Designing an antibody Fv against zebrafish TBCCD1

A tyrosine on a β-strand of zebrafish TBCC domain-containing protein 1 (tbccd1) offered a binder two things at once: a ring to pack against and a hydroxyl for hydrogen bonding. All structures and outcomes described here were predicted by computer, and none was measured.

Target sequence: PPGSRLVLMSQVCKQTLAKDSEKLNDVNIKLHRCSEAFIYLLSPLWSVTLDKCRNSTLVLGPVRTSVHIQSCENVRVVCVAGRLTIGGSFNCTIHSLTPTRPLLLPGNASLTLGPFHTQYPTLEDHMASAGLAVVPNLWNQPLLFGV

Starting design: VH: QVQLVQSGAEVKKPGASVKVSCKASGYTFTRYAMNWMRQAPGQGLEWMGWISPIFGTETYADKFQGRVTFTLDTSISTAYMELSRLRSDDTAVYYCARDYGFTWEFDYWGQGTLVTVSS VL: DVVMTQSPLSLPVTLGQPASISCRSSQSLVHSDGNTYLHWYLQKPGQSPQLLIYKVSNRDSGVPDRFSGSGSGTDFTLKISRVEAEDVGVYYCMQGTYYPYTFGQGTKLEIK

The two are predicted to dock like this:
């Protein structure tokens, strides 16, 4: 069933990891302690959590529910997501298409938000699969939460 | 009938910049990353980095960080490599090569562009 | 950086005889995805490099079956069962598992 599986990608270092397999369709992804990595997950995903990653670039296929970026440093993320949440992160750049206001939790510094700027051949089909076809982009309307 | 055709040889003075082009044909340009390598005279191959035509992402080997820039013009299926602040040890043949599916198997290479840096 | 070490660096071979080239890496080339991104290229005189073998043992399209690759982890071998005149050139192993991607020094194959 959609959203029932978790795939953990831990300590991917100094590598490019590229996946576009249907086996990643509708899974939850956790990227943990990845560093100096380029990670391309080009499938429609259920959720994505980036935790304690540094000096890395992530390009994600459309994420149905949420992308959580927590405790990351010097990370670039490109995503289409239902929701976007960022906390405890330093010197990160996020280019997104998201129909909800990005939620900024405490502990962030030097964040750059920008509009989604990537295209790949199956992107439109993947956006439809994630329920994110023809949605407004609220990338520039962040909501601050917690003091 | 995949082809990568590079711009012609260049002679440059130390401190100048050079921009090498690589025009692709015979395949869907946006589905493949473009890699750049160089080979100094009588020496082996050295990877310089890559750029993705569609994702807007690139990486440079640490040795070249700050001196090299990769760009693309997808409307004419062309990749560019610009190397600045040239030194005599930058004299080399520069190659573009297509990467099949992020597997670093460079299945098609350009013919090479000799860049000579001399004072 | 991952250091790729080839041996021999010069390989004179009689036509029709086998040839073997060794490539060793300074660390395991097994990627986090389970693949081993060890590739072999041939650069014929005056030409660009061309792909021969990808991911240890897979021949690229159009490469004769007299070429074979094997190995795992840190030790890899390219074999030519019967050397032909068109096989002359410099052979490079290359790793694509860890940045920066690196090549071996090259093995120059010559007909004696």
């Amino acid at each position: 069933p959609p959203g029932s599986r978790l795939v953990l990608m831990s300590q991917v270092c100094k590598q490019t990891l590229a996946k576009d397999s249907e086996k990643l369709n509708d899974v939850n992804i956790k990227l943990h302690r990845c560093s100096e990595a380029f990670i391309y997950l080009l499938s429609p995903l259920w959720s994505v959590t980036l935790d304690k990653c540094r000096n890395s670039t992530l390009v994600l296929g459309p994420v149905r529910t949420s992308v959580h970026i927590q405790s990351c440093e010097n990370v670039r993320v490109v995503c289409v997501a239902g929701r976007l949440t960022i906390g405890g992160s330093f010197n990160c750049t996020i280019h997104s298409l998201t129909p909800t206001r990005p939620l900024l939790l405490p502990g962030n510094a030097s964040l750059t938000l920008g509009p989604f700027h990537t295209q790949y051949p199956t992107l439109e089909d993947h956006m439809a699969s994630a329920g994110l076809a023809v949605v407004p982009n609220l990338w520039n309307q962040p909501l601050l939460f917690g003091v | 009938q995949v082809q990568l055709v590079q711009s012609g040889a260049e002679v440059k003075k130390p401190g100048a910049s050079v921009k090498v082009s690589c025009k692709a044909s015979g395949y869907t340009f946006t589905r493949y990353a473009m890699n750049w390598m160089r080979q100094a005279p009588g020496q082996g191959l050295e990877w310089m980095g890559w750029i993705s035509p569609i994702f807007g992402t690139e990486t440079y080997a640490d040795k070249f960080q700050g001196r090299v820039t990769f760009t693309l013009d997808t409307s004419i299926s062309t990749a560019y490599m610009e190397l600045s602040r040239l030194r005599s040890d930058d004299t080399a043949v520069y190659y573009c090569a297509r990467d099949y599916g992020f597997t670093w198997e460079f299945d098609y290479w350009g013919q090479g562009t000799l860049v000579t840096v001399s004072s | 950086d991952v250091v790729m070490t080839q041996s021999p660096l010069s390989l004179p071979v009689t036509l029709g005889q086998p040839a073997s080239i060794s490539c060793r890496s300074s660390q395991s080339l097994v990627h986090s995805d389970g693949n081993t991104y060890l590739h072999w290229y041939l650069q014929k005189p005056g030409q660009s490099p061309q792909l021969l073998i990808y991911k240890v043992s897979n021949r690229d399209s159009g490469v004769p079956d007299r070429f074979s690759g094997s190995g795992s982890g840190t030790d890899f071998t390219l074999k030519i069962s019967r050397v032909e005149a068109e096989d002359v050139g410099v052979y490079y192993c290359m790793q694509g598992t860890y940045y920066p991607y690196t090549f071996g020094q090259g093995t120059k194959l010559e007909i004696k």

Residues are numbered sequentially along each chain, and binder residues are marked VH or VL. At the start, that tyrosine, target Tyr40, touched VH Phe55 and VH Phe102 and hydrogen-bonded to VH Thr57. Nearby, VH Trp50 rested on target Phe38, while the VL loops held the target from Lys14 to Leu17.

Mutant 1. VH Trp50→Ala + VH Ile54→Lys + VH Phe55→Asn + VL Ser32→Ile gave a far poorer predicted binder. The original VH side chains had covered a largely hydrophobic surface including target Phe38, Tyr40, Leu42, Val59 and Tyr120, and VL Ser32 had hydrogen-bonded to target Gln15. The mutant could not be placed reliably, so lost packing was only a likely explanation. The starting design was kept.

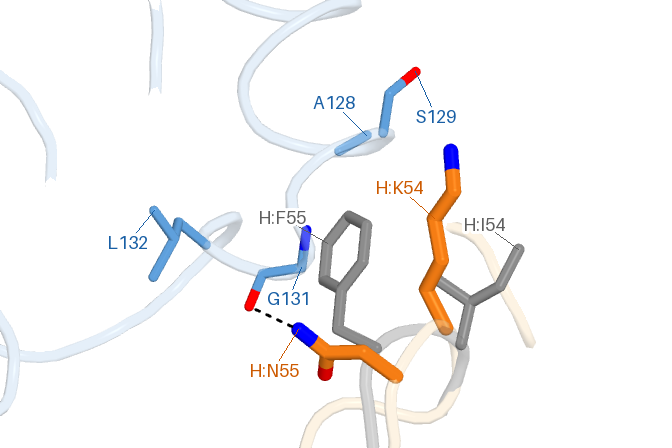
VH Phe55→Asn and VH Ile54→Lys with target Ala128, Ser129, Gly131 and Leu132, the old binder overlaid on the new pose (old side chains gray, new ones orange, target blue). Throughout, dashed lines are the polar contacts of just the one model drawn; the text follows the consensus of the predictions, so the two can differ.

Mutant 2. With VH Ala33→Tyr + VH Thr59→Lys + VH Thr103→Lys + VL Asn35→Lys, computed binding went up. VH Tyr33 made a hydrogen bond to target Tyr40 that alanine could not, and VH Lys59 lay against target Phe38 as threonine had, presumably using its long hydrocarbon stem. The other new lysines made no lasting contact. Elsewhere, the VL Thr97 backbone gained a hydrogen bond to target Gln15, and VH Phe55 left target Leu42. No single replacement could be credited, and all four were carried forward.

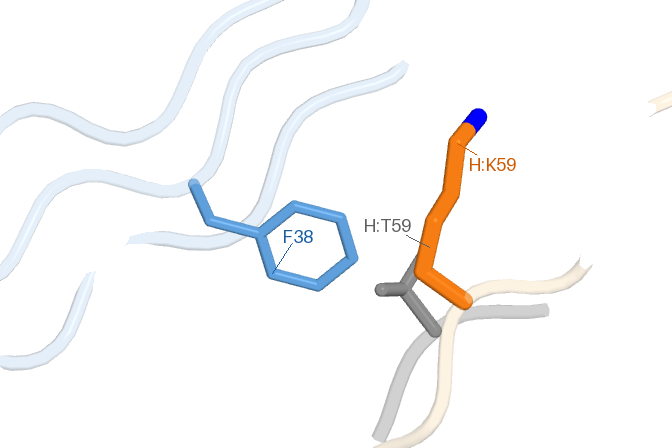
VH Thr59→Lys beside target Phe38.

Mutant 3. VH Trp50→Leu + VH Phe55→Ser sent computed binding sharply down, and both were discarded. The tryptophan had covered target Phe38, and the phenylalanine target Tyr40, Val59 and Thr118. No dependable pose emerged. Since mutant 1 had removed the same rings, at least one of them probably supplied packing that smaller side chains could not.

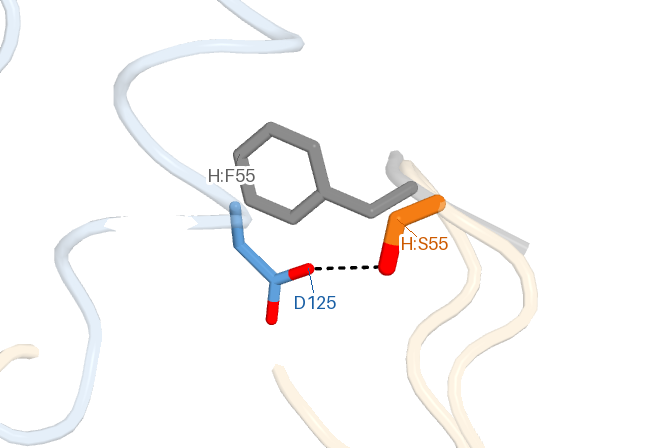
VH Phe55→Ser with target Asp125, the old binder overlaid on the new pose.

Mutant 4. VH Tyr33→Ala + VL Asp33→Glu made a better predicted binder, which became the best design so far. The aspartate had only grazed target Leu17 and Lys19, whereas glutamate, one methylene longer, settled against Leu17. VH Phe55 also regained target Leu42. The hydrogen bonds from VH Tyr33 to target Tyr40 and from VL Thr97 to target Gln15 disappeared, so neither seemed essential.

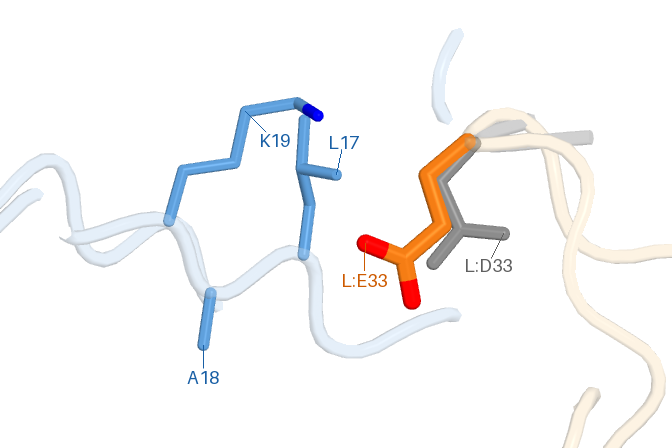
VL Asp33→Glu beside target Leu17, Ala18 and Lys19.

Mutant 5. After VH Thr57→Tyr + VL Glu33→Gly + VL Tyr98→Trp, computed binding went down steeply. The replaced residues had provided, respectively, a hydrogen bond to target Tyr40, contact with target Leu17, and contact with target Lys14 and Gln15. The bulkier side chains may have crowded the interface, but the pose was too uncertain to tell. None was retained.

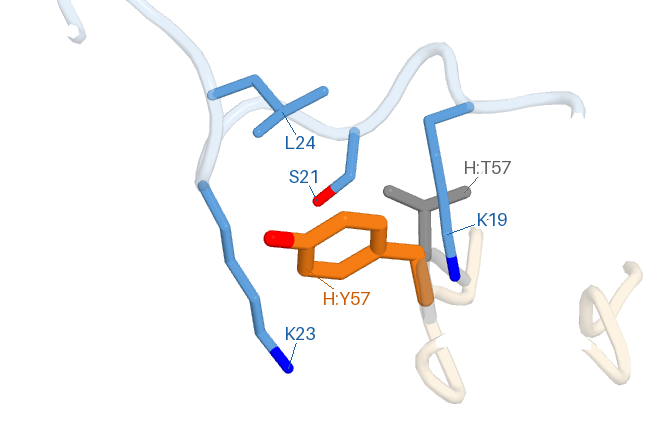
VH Thr57→Tyr with target Lys19, Ser21, Lys23 and Leu24, the old binder overlaid on the new pose.

Mutant 6. VH Ile54→His + VL His31→Asn + VL Tyr98→Gln produced a much poorer predicted binder and was set aside. Where isoleucine had touched target Tyr120, VH His54 spanned Gln119 to Pro121 and hydrogen-bonded to the Gln119 backbone. VH Glu58 also gained a salt bridge to target Arg76. However, VL Asn31 lost the histidine's hydrogen bond to the target Thr16 backbone and most of its contact with Gln15 and Leu17, and VL Gln98 let go of target Gln15. These losses plausibly outweighed the gains.

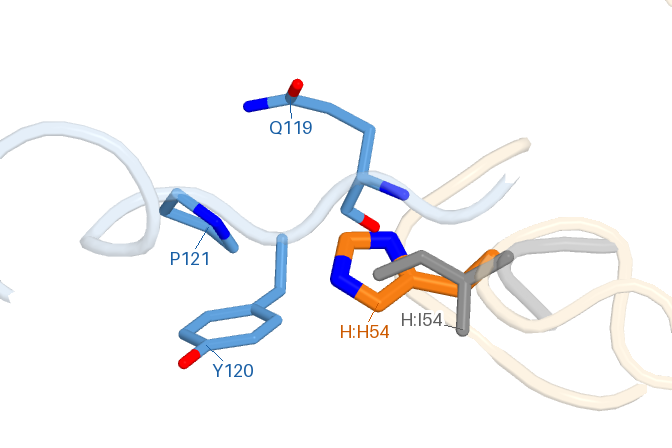
VH Ile54→His beside target Gln119, Tyr120 and Pro121.

Mutant 7. VL Glu33→Asp + VL Tyr37→Trp left computed binding essentially unchanged. The shorter acid only brushed target Leu17, and neither ring at VL position 37 engaged the target steadily. VH Phe55 shifted from target Tyr40, Leu42 and Val59 to Val78, His95 and His117, perhaps an even exchange. Mutant 4 remained the best design so far.

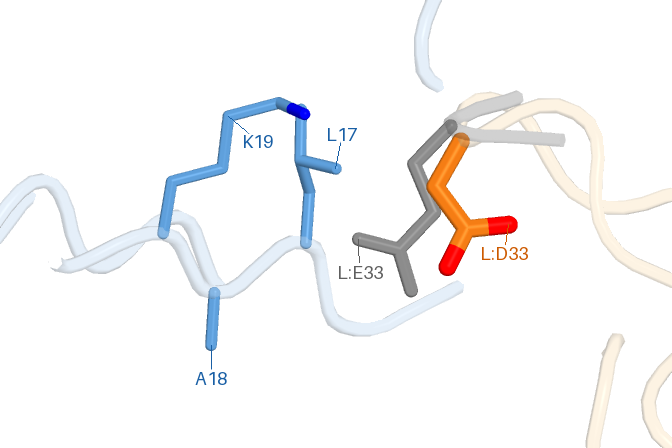
VL Glu33→Asp beside target Leu17, Ala18 and Lys19.

Mutant 8. With VH Ala33→Val + VH Lys103→Arg + VL Glu33→Asp, computed binding went up slightly, and all three were kept. Neither VH position held the target before or after, and the aspartate again loosened contact with target Leu17, suggesting that the glutamate's packing was dispensable. The VL Thr97 backbone recovered its hydrogen bond to target Gln15, which may have helped.

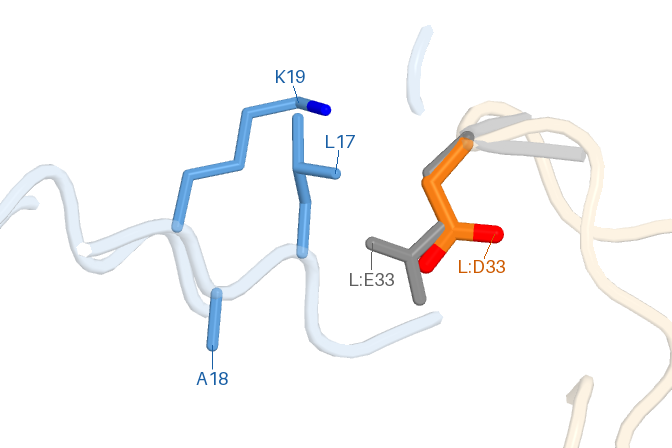
VL Glu33→Asp with the target segment from Leu17 to Lys19.

Mutant 9. VH Phe55→Trp + VL His31→Ser + VL Asp33→Trp yielded a far poorer predicted binder and was dropped. VH Trp55 kept target Thr118 but traded Tyr40, Leu42 and Val59 for Val78, His95 and His117. VL Trp33 spread over target Met9, Leu17, Lys19 and Leu41, and the salt bridge to target Arg76 reappeared. Yet VL Ser31 scarcely reached target Gln15 and Leu17 and lacked the hydrogen bond to Thr16, while VL Thr97 lost its bond to Gln15. A similar shift at VH position 55 had been tolerated in mutant 7, so suspicion fell on the loss of VL His31, shared with mutant 6.

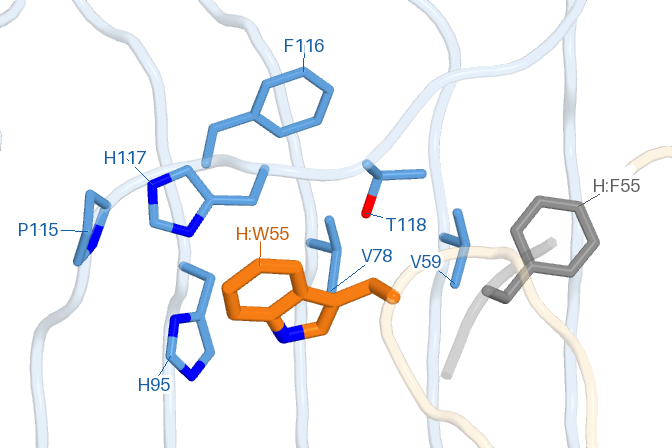
VH Phe55→Trp among target Val59, Val78, His95 and Pro115 to Thr118.

Mutant 10. VH Thr30→Ser + VH Gly56→Asp + VH Gly101→Lys + VH Arg103→Lys gave a slightly better predicted binder than mutant 8 and became the best design so far. None of the old residues had made a persistent contact, and of the new ones only VH Lys101 even grazed the target, at Ala18. The contacts did not explain the gain.

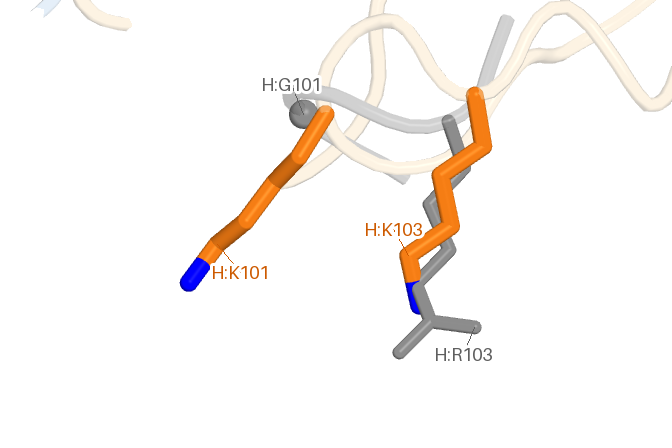
VH Gly101→Lys and VH Arg103→Lys, with no target residue close enough to draw.

Mutant 11. With VH Asp62→Lys + VH Lys101→Gly, computed binding went down a little, so neither was kept. The charge reversal lay in the framework, without stable target contact, and glycine gave up only a faint touch on target Ala18. The cause of the decline was unclear.

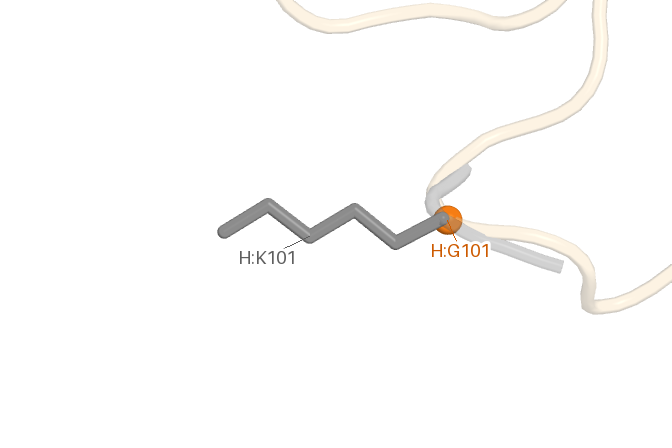
VH Lys101→Gly, with no target residue within drawing range.

Mutant 12. VH Glu58→Asp + VH Lys101→Gly was about as good a predicted binder as mutant 10, which stayed in place. Either acid just skimmed target Phe38, and glycine, like lysine, brushed target Ala18. A new hydrogen bond from the VH Asp56 backbone to target Arg76 brought no evident net benefit.

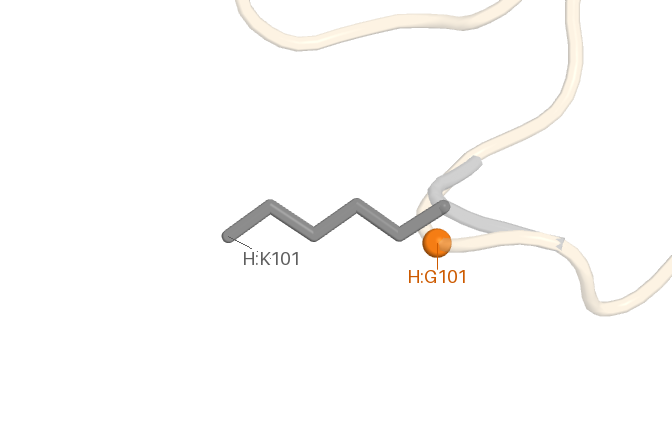
VH Lys101→Gly, shown without target residues because none lay close enough.

Mutant 13. VH Thr57→Ile + VH Glu58→Ala + VH Lys101→Gly nudged computed binding down and was not carried forward. Isoleucine, branched like threonine but lacking its hydroxyl, leaned on target Phe38 instead of hydrogen-bonding to Tyr40. The other two positions remained marginal. The lost bond may have cost more than was returned by added contacts with target Gln15, Tyr120 and Pro121.

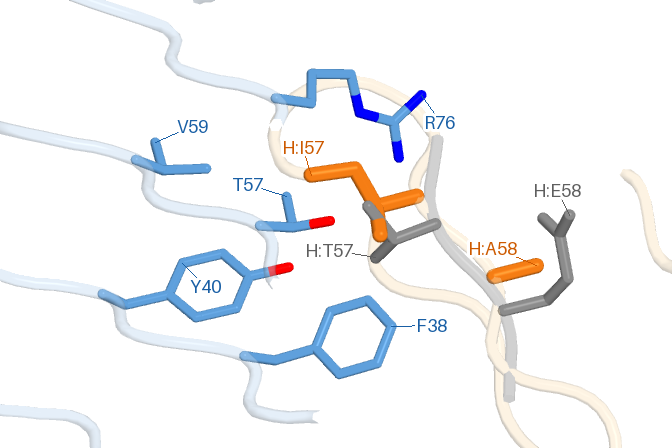
VH Thr57→Ile and VH Glu58→Ala near the target's Phe38, Tyr40, Thr57, Val59 and Arg76.

Mutant 14. After VH Lys101→Gly + VL Gln27→Glu, computed binding held about level, and neither was adopted. Glycine lost the faint contact with target Ala18, and VL position 27 stayed unengaged. VH Trp104 left target Thr16, while VH Arg31 and VH Ile54 met target Pro121 and Tyr120, respectively. Together with mutant 12, this suggested that VH Lys101 contributed little.

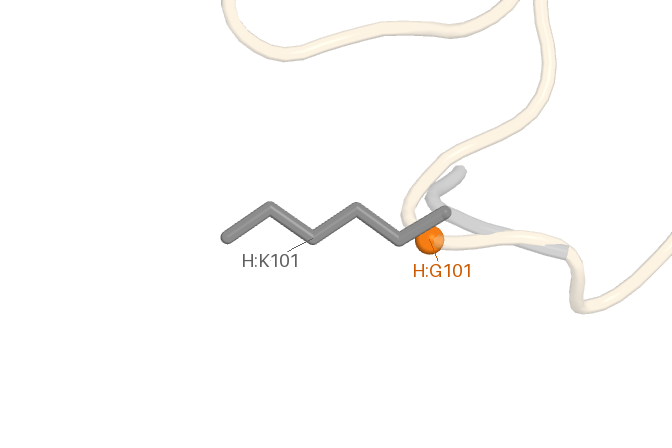
The VH Lys101→Gly site, with no target residue near enough to show.

The best design overall was mutant 10, a far better predicted binder than the start, although its interface was modelled with only moderate confidence. It carried VH Thr30→Ser + VH Ala33→Val + VH Gly56→Asp + VH Thr59→Lys + VH Gly101→Lys + VH Thr103→Lys + VL Asn35→Lys. Of these, only VH Lys59 made a firm contact, so direct contacts left much of the improvement unexplained.

Final design: VH: QVQLVQSGAEVKKPGASVKVSCKASGYTFSRYVMNWMRQAPGQGLEWMGWISPIFDTEKYADKFQGRVTFTLDTSISTAYMELSRLRSDDTAVYYCARDYKFKWEFDYWGQGTLVTVSS VL: DVVMTQSPLSLPVTLGQPASISCRSSQSLVHSDGKTYLHWYLQKPGQSPQLLIYKVSNRDSGVPDRFSGSGSGTDFTLKISRVEAEDVGVYYCMQGTYYPYTFGQGTKLEIK

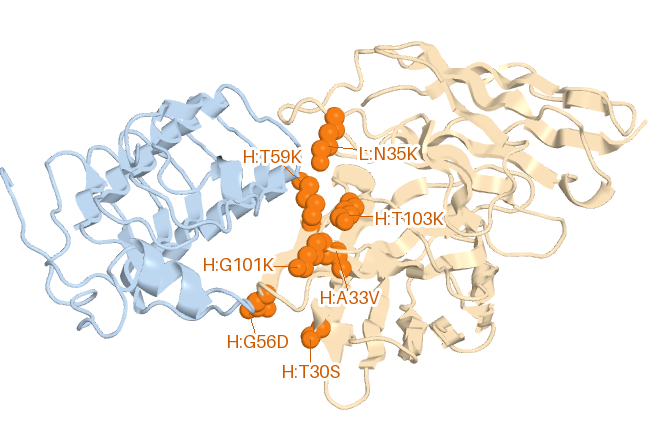
The whole final complex, with the target pale blue, the binder pale orange and side chains that differ from the start as orange spheres.

The predictions favored a binder that held two parts of this target. For the hydrophobic surface of target Phe38, Tyr40, Leu42 and Val59, they favored the aromatic rings of VH Trp50, VH Phe55 and VH Phe102, supported by the long side chain of VH Lys59 and the hydroxyl of VH Thr57. For target Lys14 to Leu17, they favored rings that could both pack and hydrogen-bond, VL His31 and VL Tyr99, with VH Trp104 against target Thr16 and with VL Ser32 and the VL Thr97 backbone bonded to target Gln15. Replacements always came in groups, and some of these positions were never varied, so individual roles remained inferences. On that evidence, the predictions argued against shrinking VH Trp50 and VH Phe55 together, replacing VH Thr57 with something bulkier, or giving up VL His31, even when new contacts appeared elsewhere.